# Recognition of an ArsR helix-and-loop surface by a nanobody

The site on the regulatory protein ArsR from Spirochaetota posed a problem of mixed chemistry. Aliphatic and aromatic side chains lay beside lysines, carboxylates and the exposed backbone of a loop between helices. A binder had to cover the nonpolar surface while leaving the polar groups with either water or a hydrogen-bond partner.

Target sequence: MTEEERKRCELRAHMFKALAHPLRIYMLEKLKERPRCVCEMAKELGVDKSIVSKYLTQLKNAGIIEDKKRGTLVEYHLAASCVLELASCAESSVLEVRKKRLMI

Starting nanobody: QVQLQESGGGLEQPGGSLRLSCATSGVIISKNAVGWYRQAPGKQRELVATFARVGFEVYADFVEGRFTISRDNAKNTVYLQMNGLRPEDTAVYYCHAQEELRRTGELVDYWGQGTQVTVSS

This is the structural model for those sequences.
Amino acid sequence: MTEEERKRCELRAHMFKALAHPLRIYMLEKLKERPRCVCEMAKELGVDKSIVSKYLTQLKNAGIIEDKKRGTLVEYHLAASCVLELASCAESSVLEVRKKRLMI
Amino acid sequence: QVQLQESGGGLEQPGGSLRLSCATSGVIISKNAVGWYRQAPGKQRELVATFARVGFEVYADFVEGRFTISRDNAKNTVYLQMNGLRPEDTAVYYCHAQEELRRTGELVDYWGQGTQVTVSS
Repeated sequence: MTEEERKRCELRAHMFKALAHPLRIYMLEKLKERPRCVCEMAKELGVDKSIVSKYLTQLKNAGIIEDKKRGTLVEYHLAASCVLELASCAESSVLEVRKKRLMI
Repeated sequence: QVQLQESGGGLEQPGGSLRLSCATSGVIISKNAVGWYRQAPGKQRELVATFARVGFEVYADFVEGRFTISRDNAKNTVYLQMNGLRPEDTAVYYCHAQEELRRTGELVDYWGQGTQVTVSS
């Protein structure tokens, strides 16, 4: 295995690891609608601000979202919207496989 | 009016298990954030595990798969199963609920009195 192949696999795994939580997926759906700050997100989700901030940092470090300062406020934006399209594609494929298995 | 009563704390050895219970009244646990925080002497209260209001479980990183939050909606009770206990888990464990008031949209936090968990070294 080449060093480039190793690094590519590690990058991809890191990206998917950031998506591997239902609340983080839900947060991305909310950011797809419009940008949000931490406090606004915490109120909408009904979860501690510190957890929301941690999850936003994980998504940002994976390159899926980005932050933008507006005065004293930090606003988060969906940057790699294609991850939600990937999730939809994968879900459709899984459901199709399940449908074929039930048609035996 | 909202009451949260913790039970199930005690003394355990490292690697042991405890199951905490939080009996609730005056709040609907299936529709509100309800979970567990802990506070060790001289430290700030920190999240252990909670159900987010939107329904998903959230765990602090230090849990590392050792604890499991669950609830029984019929009994209005939330549980924390604690396995693989470590001395650093020694703390008072508090049940917490956060309710959004329908008329105002205000978020109100409720706390139990706490139950002591002690893990010997």

All structures and binding outcomes described here came from computation rather than measurement. Residues are numbered sequentially along each chain, not by an antibody convention.

In the starting model, the nanobody's CDR2 supplied most of the contacts. Its Arg53 and Val54 hydrogen-bonded to target backbone between Lys43 and Gly46, its Phe56 rested on target Pro22, Leu23 and Tyr26, and the backbone of its Glu57 bonded to target His21. From the framework, Tyr37 hydrogen-bonded to target Asp48, Leu47 lay against target Ile51, and Asp61 formed a salt bridge with target Lys54. Each variant was compared with the baseline, the best design up to that point.

## Around target Lys43, Leu45 and Gly46

V54P, in CDR2, was predicted to boost binding and became the baseline. Valine had touched target Leu45 and shared a backbone hydrogen bond with it. Proline gave up that bond but lay against both Leu45 and Tyr26. Binder Ala33, Ala52 and Arg53 gained packing against target Gly46, Leu23 and Leu45, respectively, while Arg53 lost its backbone bond to Gly46 and binder Val58 left target Ile51. The ring may have restrained the loop in a shape that fitted more closely overall.

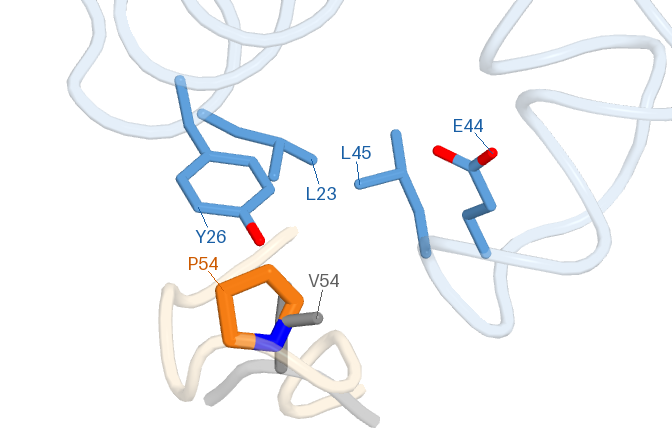
V54P near target Leu23, Tyr26, Glu44 and Leu45, with the old side chain in gray, the new one in orange and target residues in blue. Each close-up shows one of several predicted models, with close polar atoms joined by dashes; the text follows the consensus of the predictions, so the two can differ.

L107E, in CDR3, left predicted binding about the same and was not retained. Glutamate lay against target Lys43 as leucine had, and no salt bridge appeared despite the complementary charges.

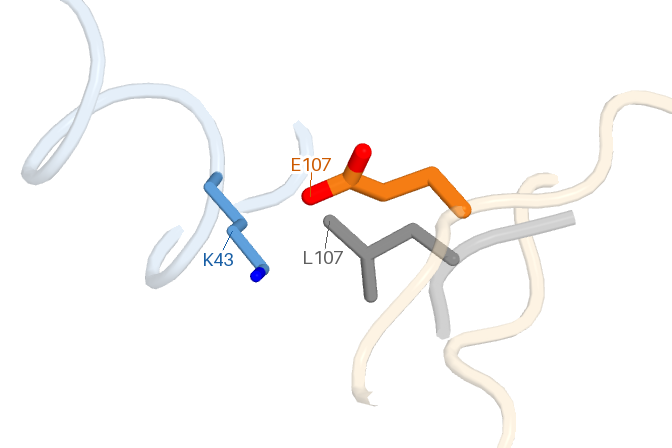
L107E beside target Lys43.

A33N, in CDR1, brought a large predicted loss. Alanine had fitted against target Gly46, whereas the asparagine variant could not be placed reliably on the target. Glycine allows a partner to approach its backbone closely, which probably left too little room for a larger, polar side chain.

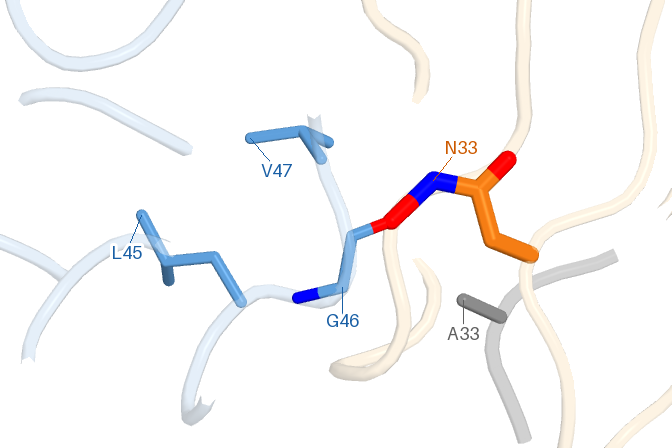
A33N with target Leu45, Gly46 and Val47.

T50I, in CDR2, was computed to be strongly unfavorable. Threonine had made no persistent target contact, yet with isoleucine the complex had no well-defined arrangement. Direct contacts did not explain this, although the threonine may have helped to support the nanobody's binding face.

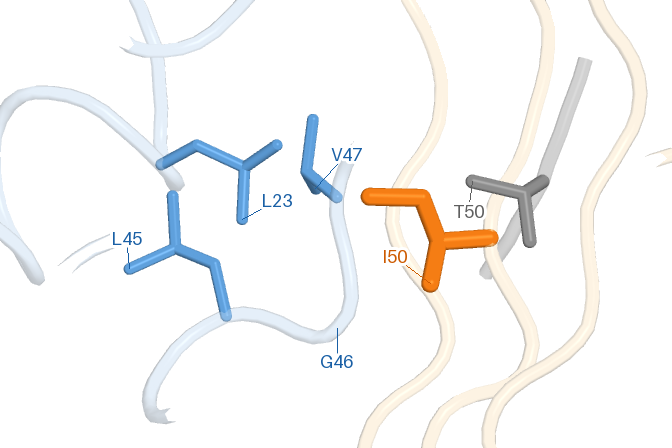
T50I with target Leu23, Leu45, Gly46 and Val47.

The CDR3 variant Q98L was predicted to bind much more weakly. Glutamine had only grazed target Gly46, and leucine left the binding mode uncertain. So light a contact hardly accounted for the loss, which suggested a structural role for the polar amide.

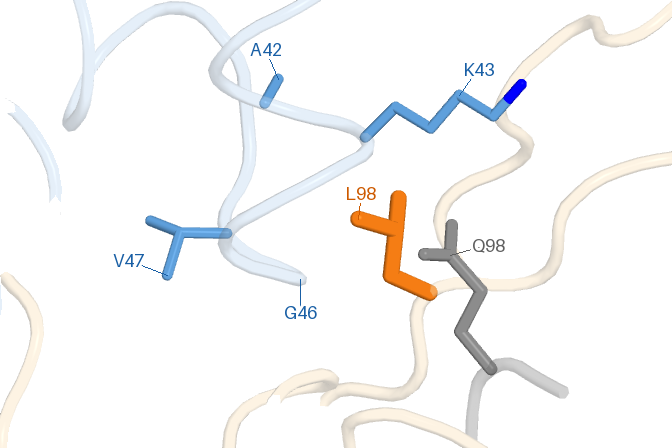
Q98L near target Ala42, Lys43, Gly46 and Val47.

A33N+F56L, spanning CDR1 and CDR2, was predicted to diminish binding. In the baseline, binder Ala33 met target Gly46 and binder Phe56 covered target Pro22, Leu23 and Tyr26, but the variant gave no dependable complex. Since A33N had been damaging alone, the pair could not establish whether leucine was an adequate replacement for the aromatic ring.

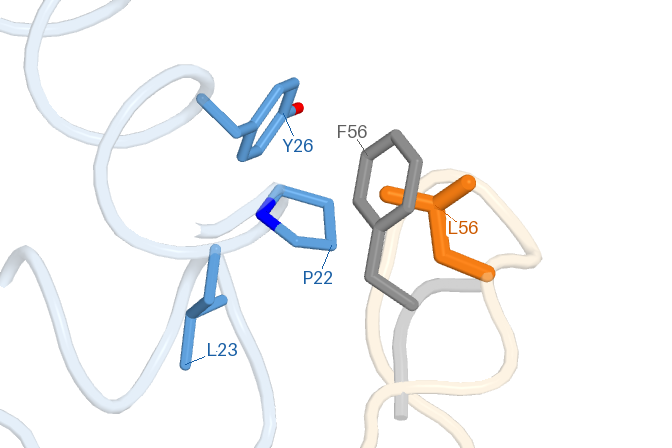
F56L with target Pro22, Leu23 and Tyr26.

L107A was computed to be neutral, and the baseline stood. Shortening leucine to alanine removed its steady contact with target Lys43, so that packing apparently contributed little.

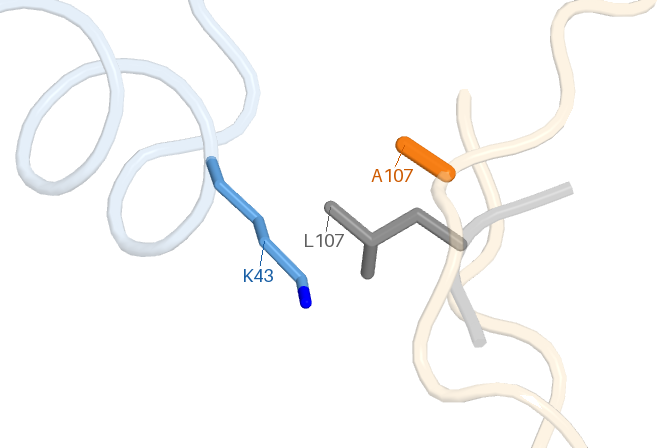
L107A beside target Lys43.

## CDR2 and the target helix end

R53S+E57A produced a large predicted loss. Binder Arg53 had hydrogen-bonded to the backbone of target Lys43 and Glu44, and had met target Leu45 through both packing and a backbone-to-backbone bond. Binder Glu57 only brushed target His21 in this baseline. The variant had no reliable placement. Removal of the arginine was the likelier cause, though this pair did not separate the two substitutions.

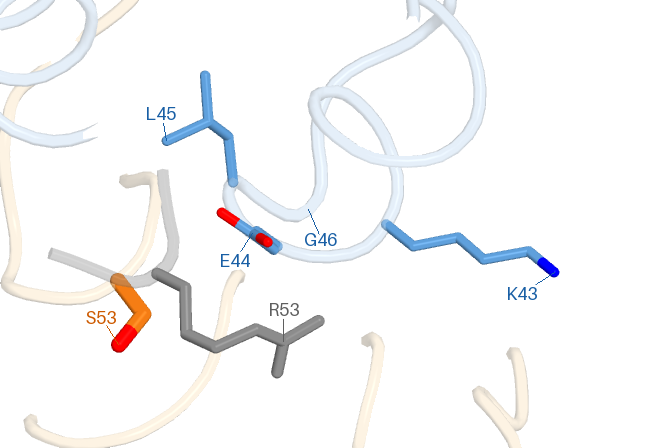
R53S, with the variant laid onto the earlier design's pose, near target Lys43, Glu44, Leu45 and Gly46.

P54Y was predicted to diminish binding sharply. Proline had nestled against target Tyr26 and Leu45, and no convincing complex emerged with tyrosine. Because both valine and proline had been accommodated, the position seemed to suit a compact nonpolar residue, with a phenol ring probably too bulky.

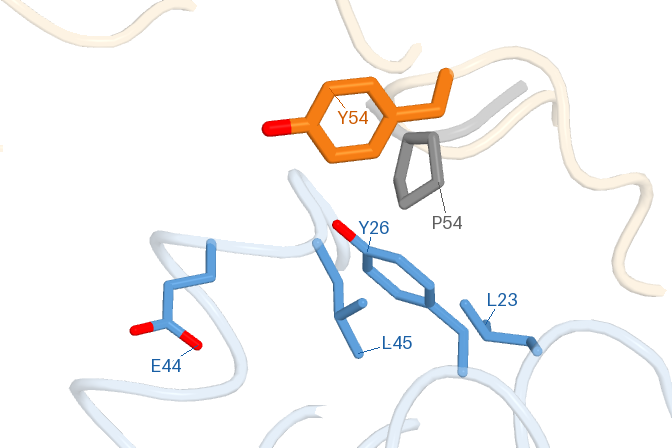
P54Y with target Leu23, Tyr26, Glu44 and Leu45.

R53I was computed to be highly unfavorable. Arginine's bonds to the backbone of target Lys43, Glu44 and Leu45 gave way to an unresolved binding mode, and this time the arginine alone had changed. Carbonyls at the end of a helix lack their usual helical partners and suit a long, positively charged hydrogen-bond donor. Neither isoleucine nor serine could provide one, which plausibly explained both results.

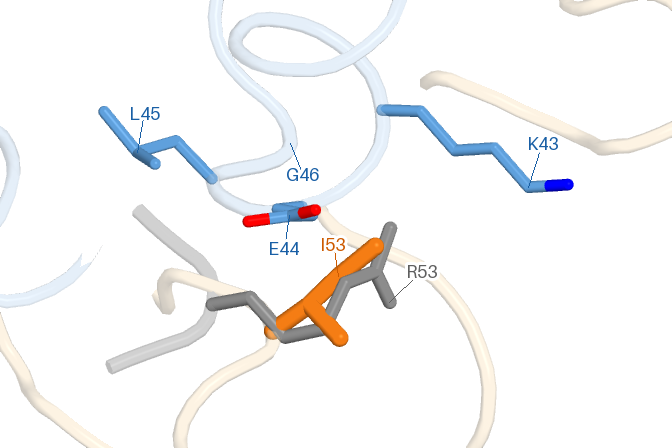
R53I near target Lys43, Glu44, Leu45 and Gly46.

A52S gave a predicted gain and joined V54P in the baseline. Serine rested against target Leu23 just as alanine had, so the contacts did not reveal the reason. Its hydroxyl may have steadied the CDR2 turn while adding little bulk.

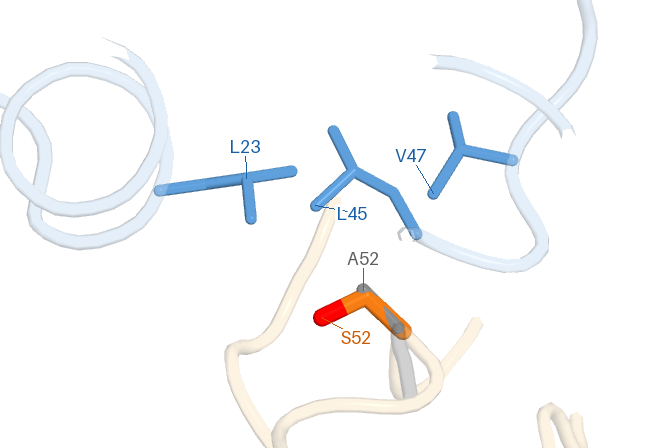
A52S with target Leu23, Leu45 and Val47.

## CDR3 and the flank of CDR2

L107T made no appreciable difference to predicted binding and left the baseline unchanged. Threonine only skimmed target Lys43, against which leucine had packed. As with glutamate and alanine, the identity of this side chain seemed to matter little.

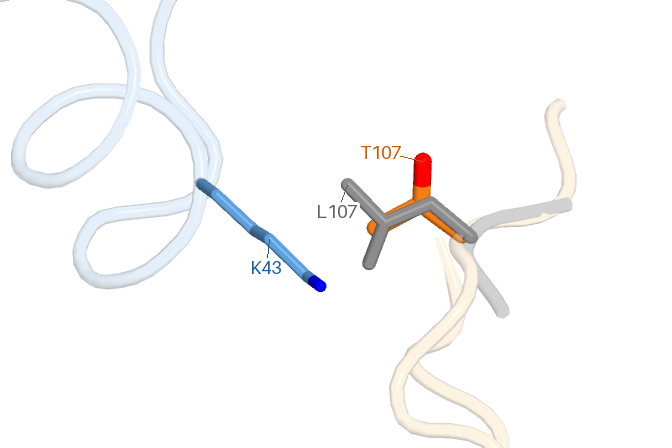
L107T beside target Lys43.

With V58I, in CDR2, the nanobody was predicted to bind far more weakly. In the current baseline, valine lay against target Val47 and Ile51. Isoleucine kept both contacts and also reached target Leu23, so wider contact did not mean a better fit. The extra methylene group may have crowded the interface, although the contacts alone did not demonstrate this.

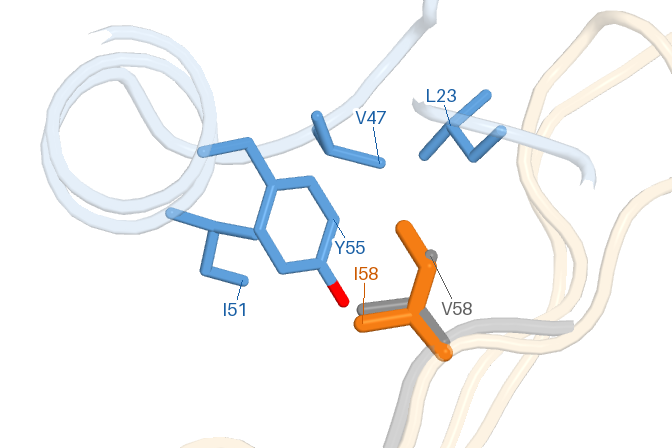
V58I with target Leu23, Val47, Ile51 and Tyr55.

Q98N+L107T, both in CDR3, was computed to be favorable, and the pair was carried forward. Asparagine grazed target Gly46 as glutamine had, threonine took over leucine's packing against target Lys43, and binder Arg53 lost a packing contact with Gly46. L107T alone had been neutral on the same baseline, which pointed to Q98N or to the combination. The contacts offered no clear cause, but a shorter side chain that kept the amide may have fitted the loop better.

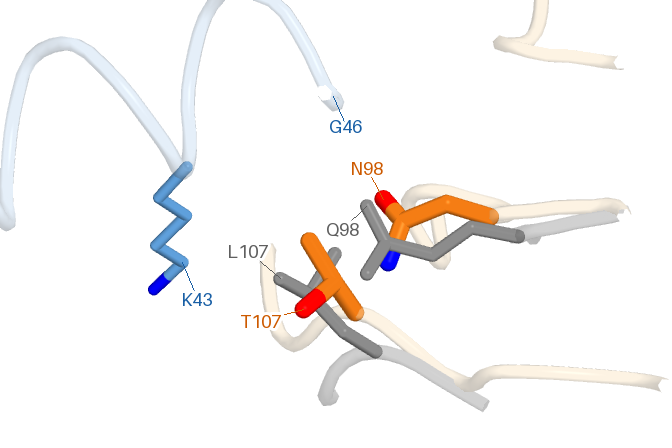
Q98N+L107T with target Lys43 and Gly46.

L101F, also in CDR3, yielded neither a predicted gain nor a loss and was not kept. Neither leucine nor phenylalanine made lasting contact with the target, consistent with a position outside the interface.

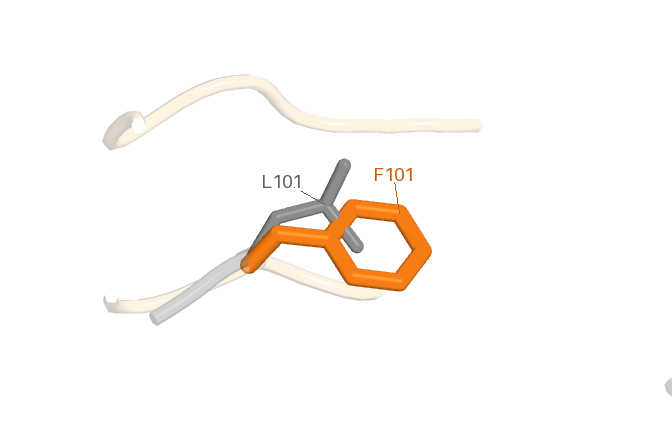
L101F, with no target residue close enough to be drawn.

E57D+N98G was predicted to diminish binding greatly. Aspartate preserved the hydrogen bond from the binder's backbone to target His21. Glycine lost asparagine's faint contact with target Gly46, and binder Thr107 came away from target Lys43. Glycine may have loosened CDR3, but an effect of the shorter acid in CDR2 could not be excluded.

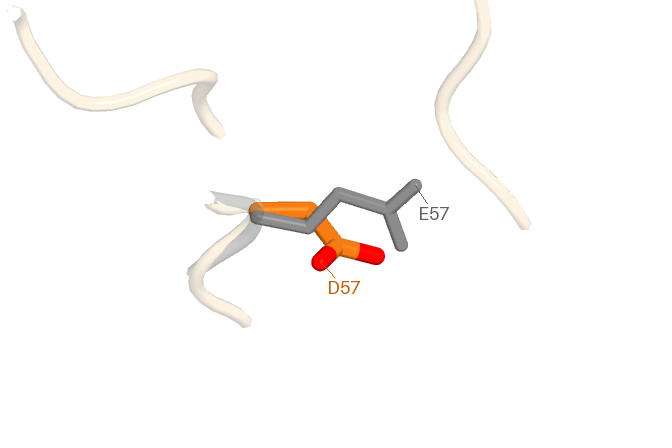
E57D, with no target residue near enough to be shown.

N98D+T107R resulted in a predicted loss. Aspartate still brushed target Gly46 and arginine still lay against target Lys43, but the backbone of binder Gly105 lost its hydrogen bond to that lysine. A carboxylate may have been costly to shield from water, or arginine may have been repelled by the lysine. Neither substitution was tested alone.

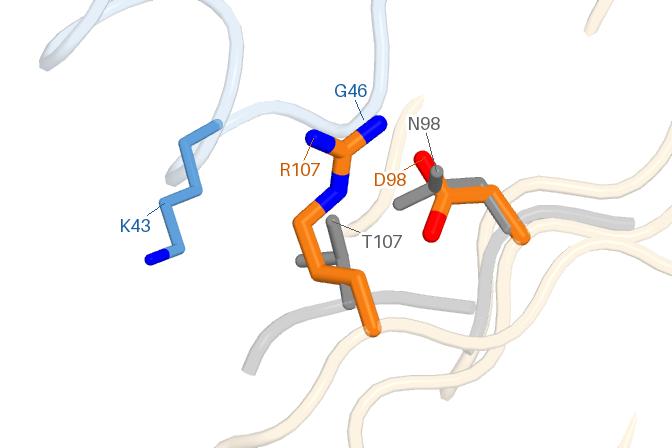
N98D+T107R with target Lys43 and Gly46.

E57P, in CDR2, was computed to be about neutral and was not adopted. The backbone hydrogen bond to target His21 dwindled to a glancing contact. Either that bond contributed little, or proline's restraint of the backbone compensated for its loss.

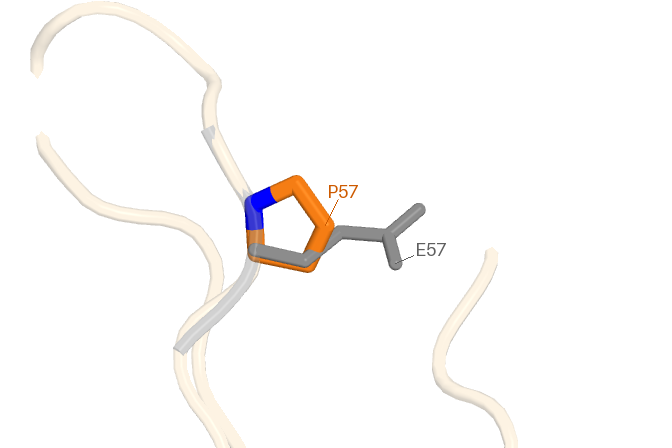
E57P, with no target residue within drawing distance.

## The interface as a whole

The best design carried A52S+V54P+Q98N+L107T. It was predicted to bind much more tightly than the starting nanobody, although its interface was modelled with only moderate confidence.

Final sequence: QVQLQESGGGLEQPGGSLRLSCATSGVIISKNAVGWYRQAPGKQRELVATFSRPGFEVYADFVEGRFTISRDNAKNTVYLQMNGLRPEDTAVYYCHANEELRRTGETVDYWGQGTQVTVSS

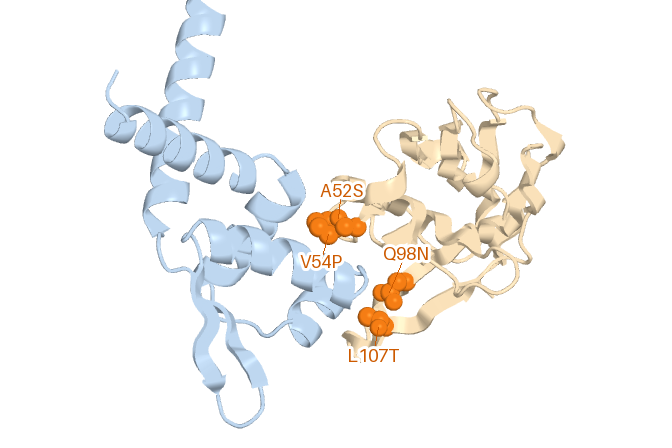
The whole final complex, with the target in pale blue, the binder in pale orange and the side chains that differ from the start as orange spheres.

The predictions favored a binder built around a closely fitted CDR2. Position 53 called for arginine to bond with the backbone of target Lys43 and Glu44. Position 54 suited a compact nonpolar residue against target Tyr26 and Leu45, with proline the best tried, and serine was preferred to alanine at position 52 beside target Leu23. Binder Phe56 covered the target's Pro22, Leu23 and Tyr26 patch, while framework Tyr37, Leu47 and Asp61 met target Asp48, Ile51 and Lys54, though none of these binder residues was varied alone.

Elsewhere on the binder, the predictions favored a small residue at position 33, facing target Gly46, and a neutral amide at position 98, with asparagine in the best design. Position 107 accepted leucine, glutamate, alanine or threonine, position 101 accepted phenylalanine, and position 57 tolerated proline. The changes to avoid were removal of Arg53, added bulk at positions 33, 54 or 58, and nonpolar replacements at positions 50 or 98. On this surface, the models favored compact packing and hydrogen bonds to exposed backbone over larger hydrophobic side chains.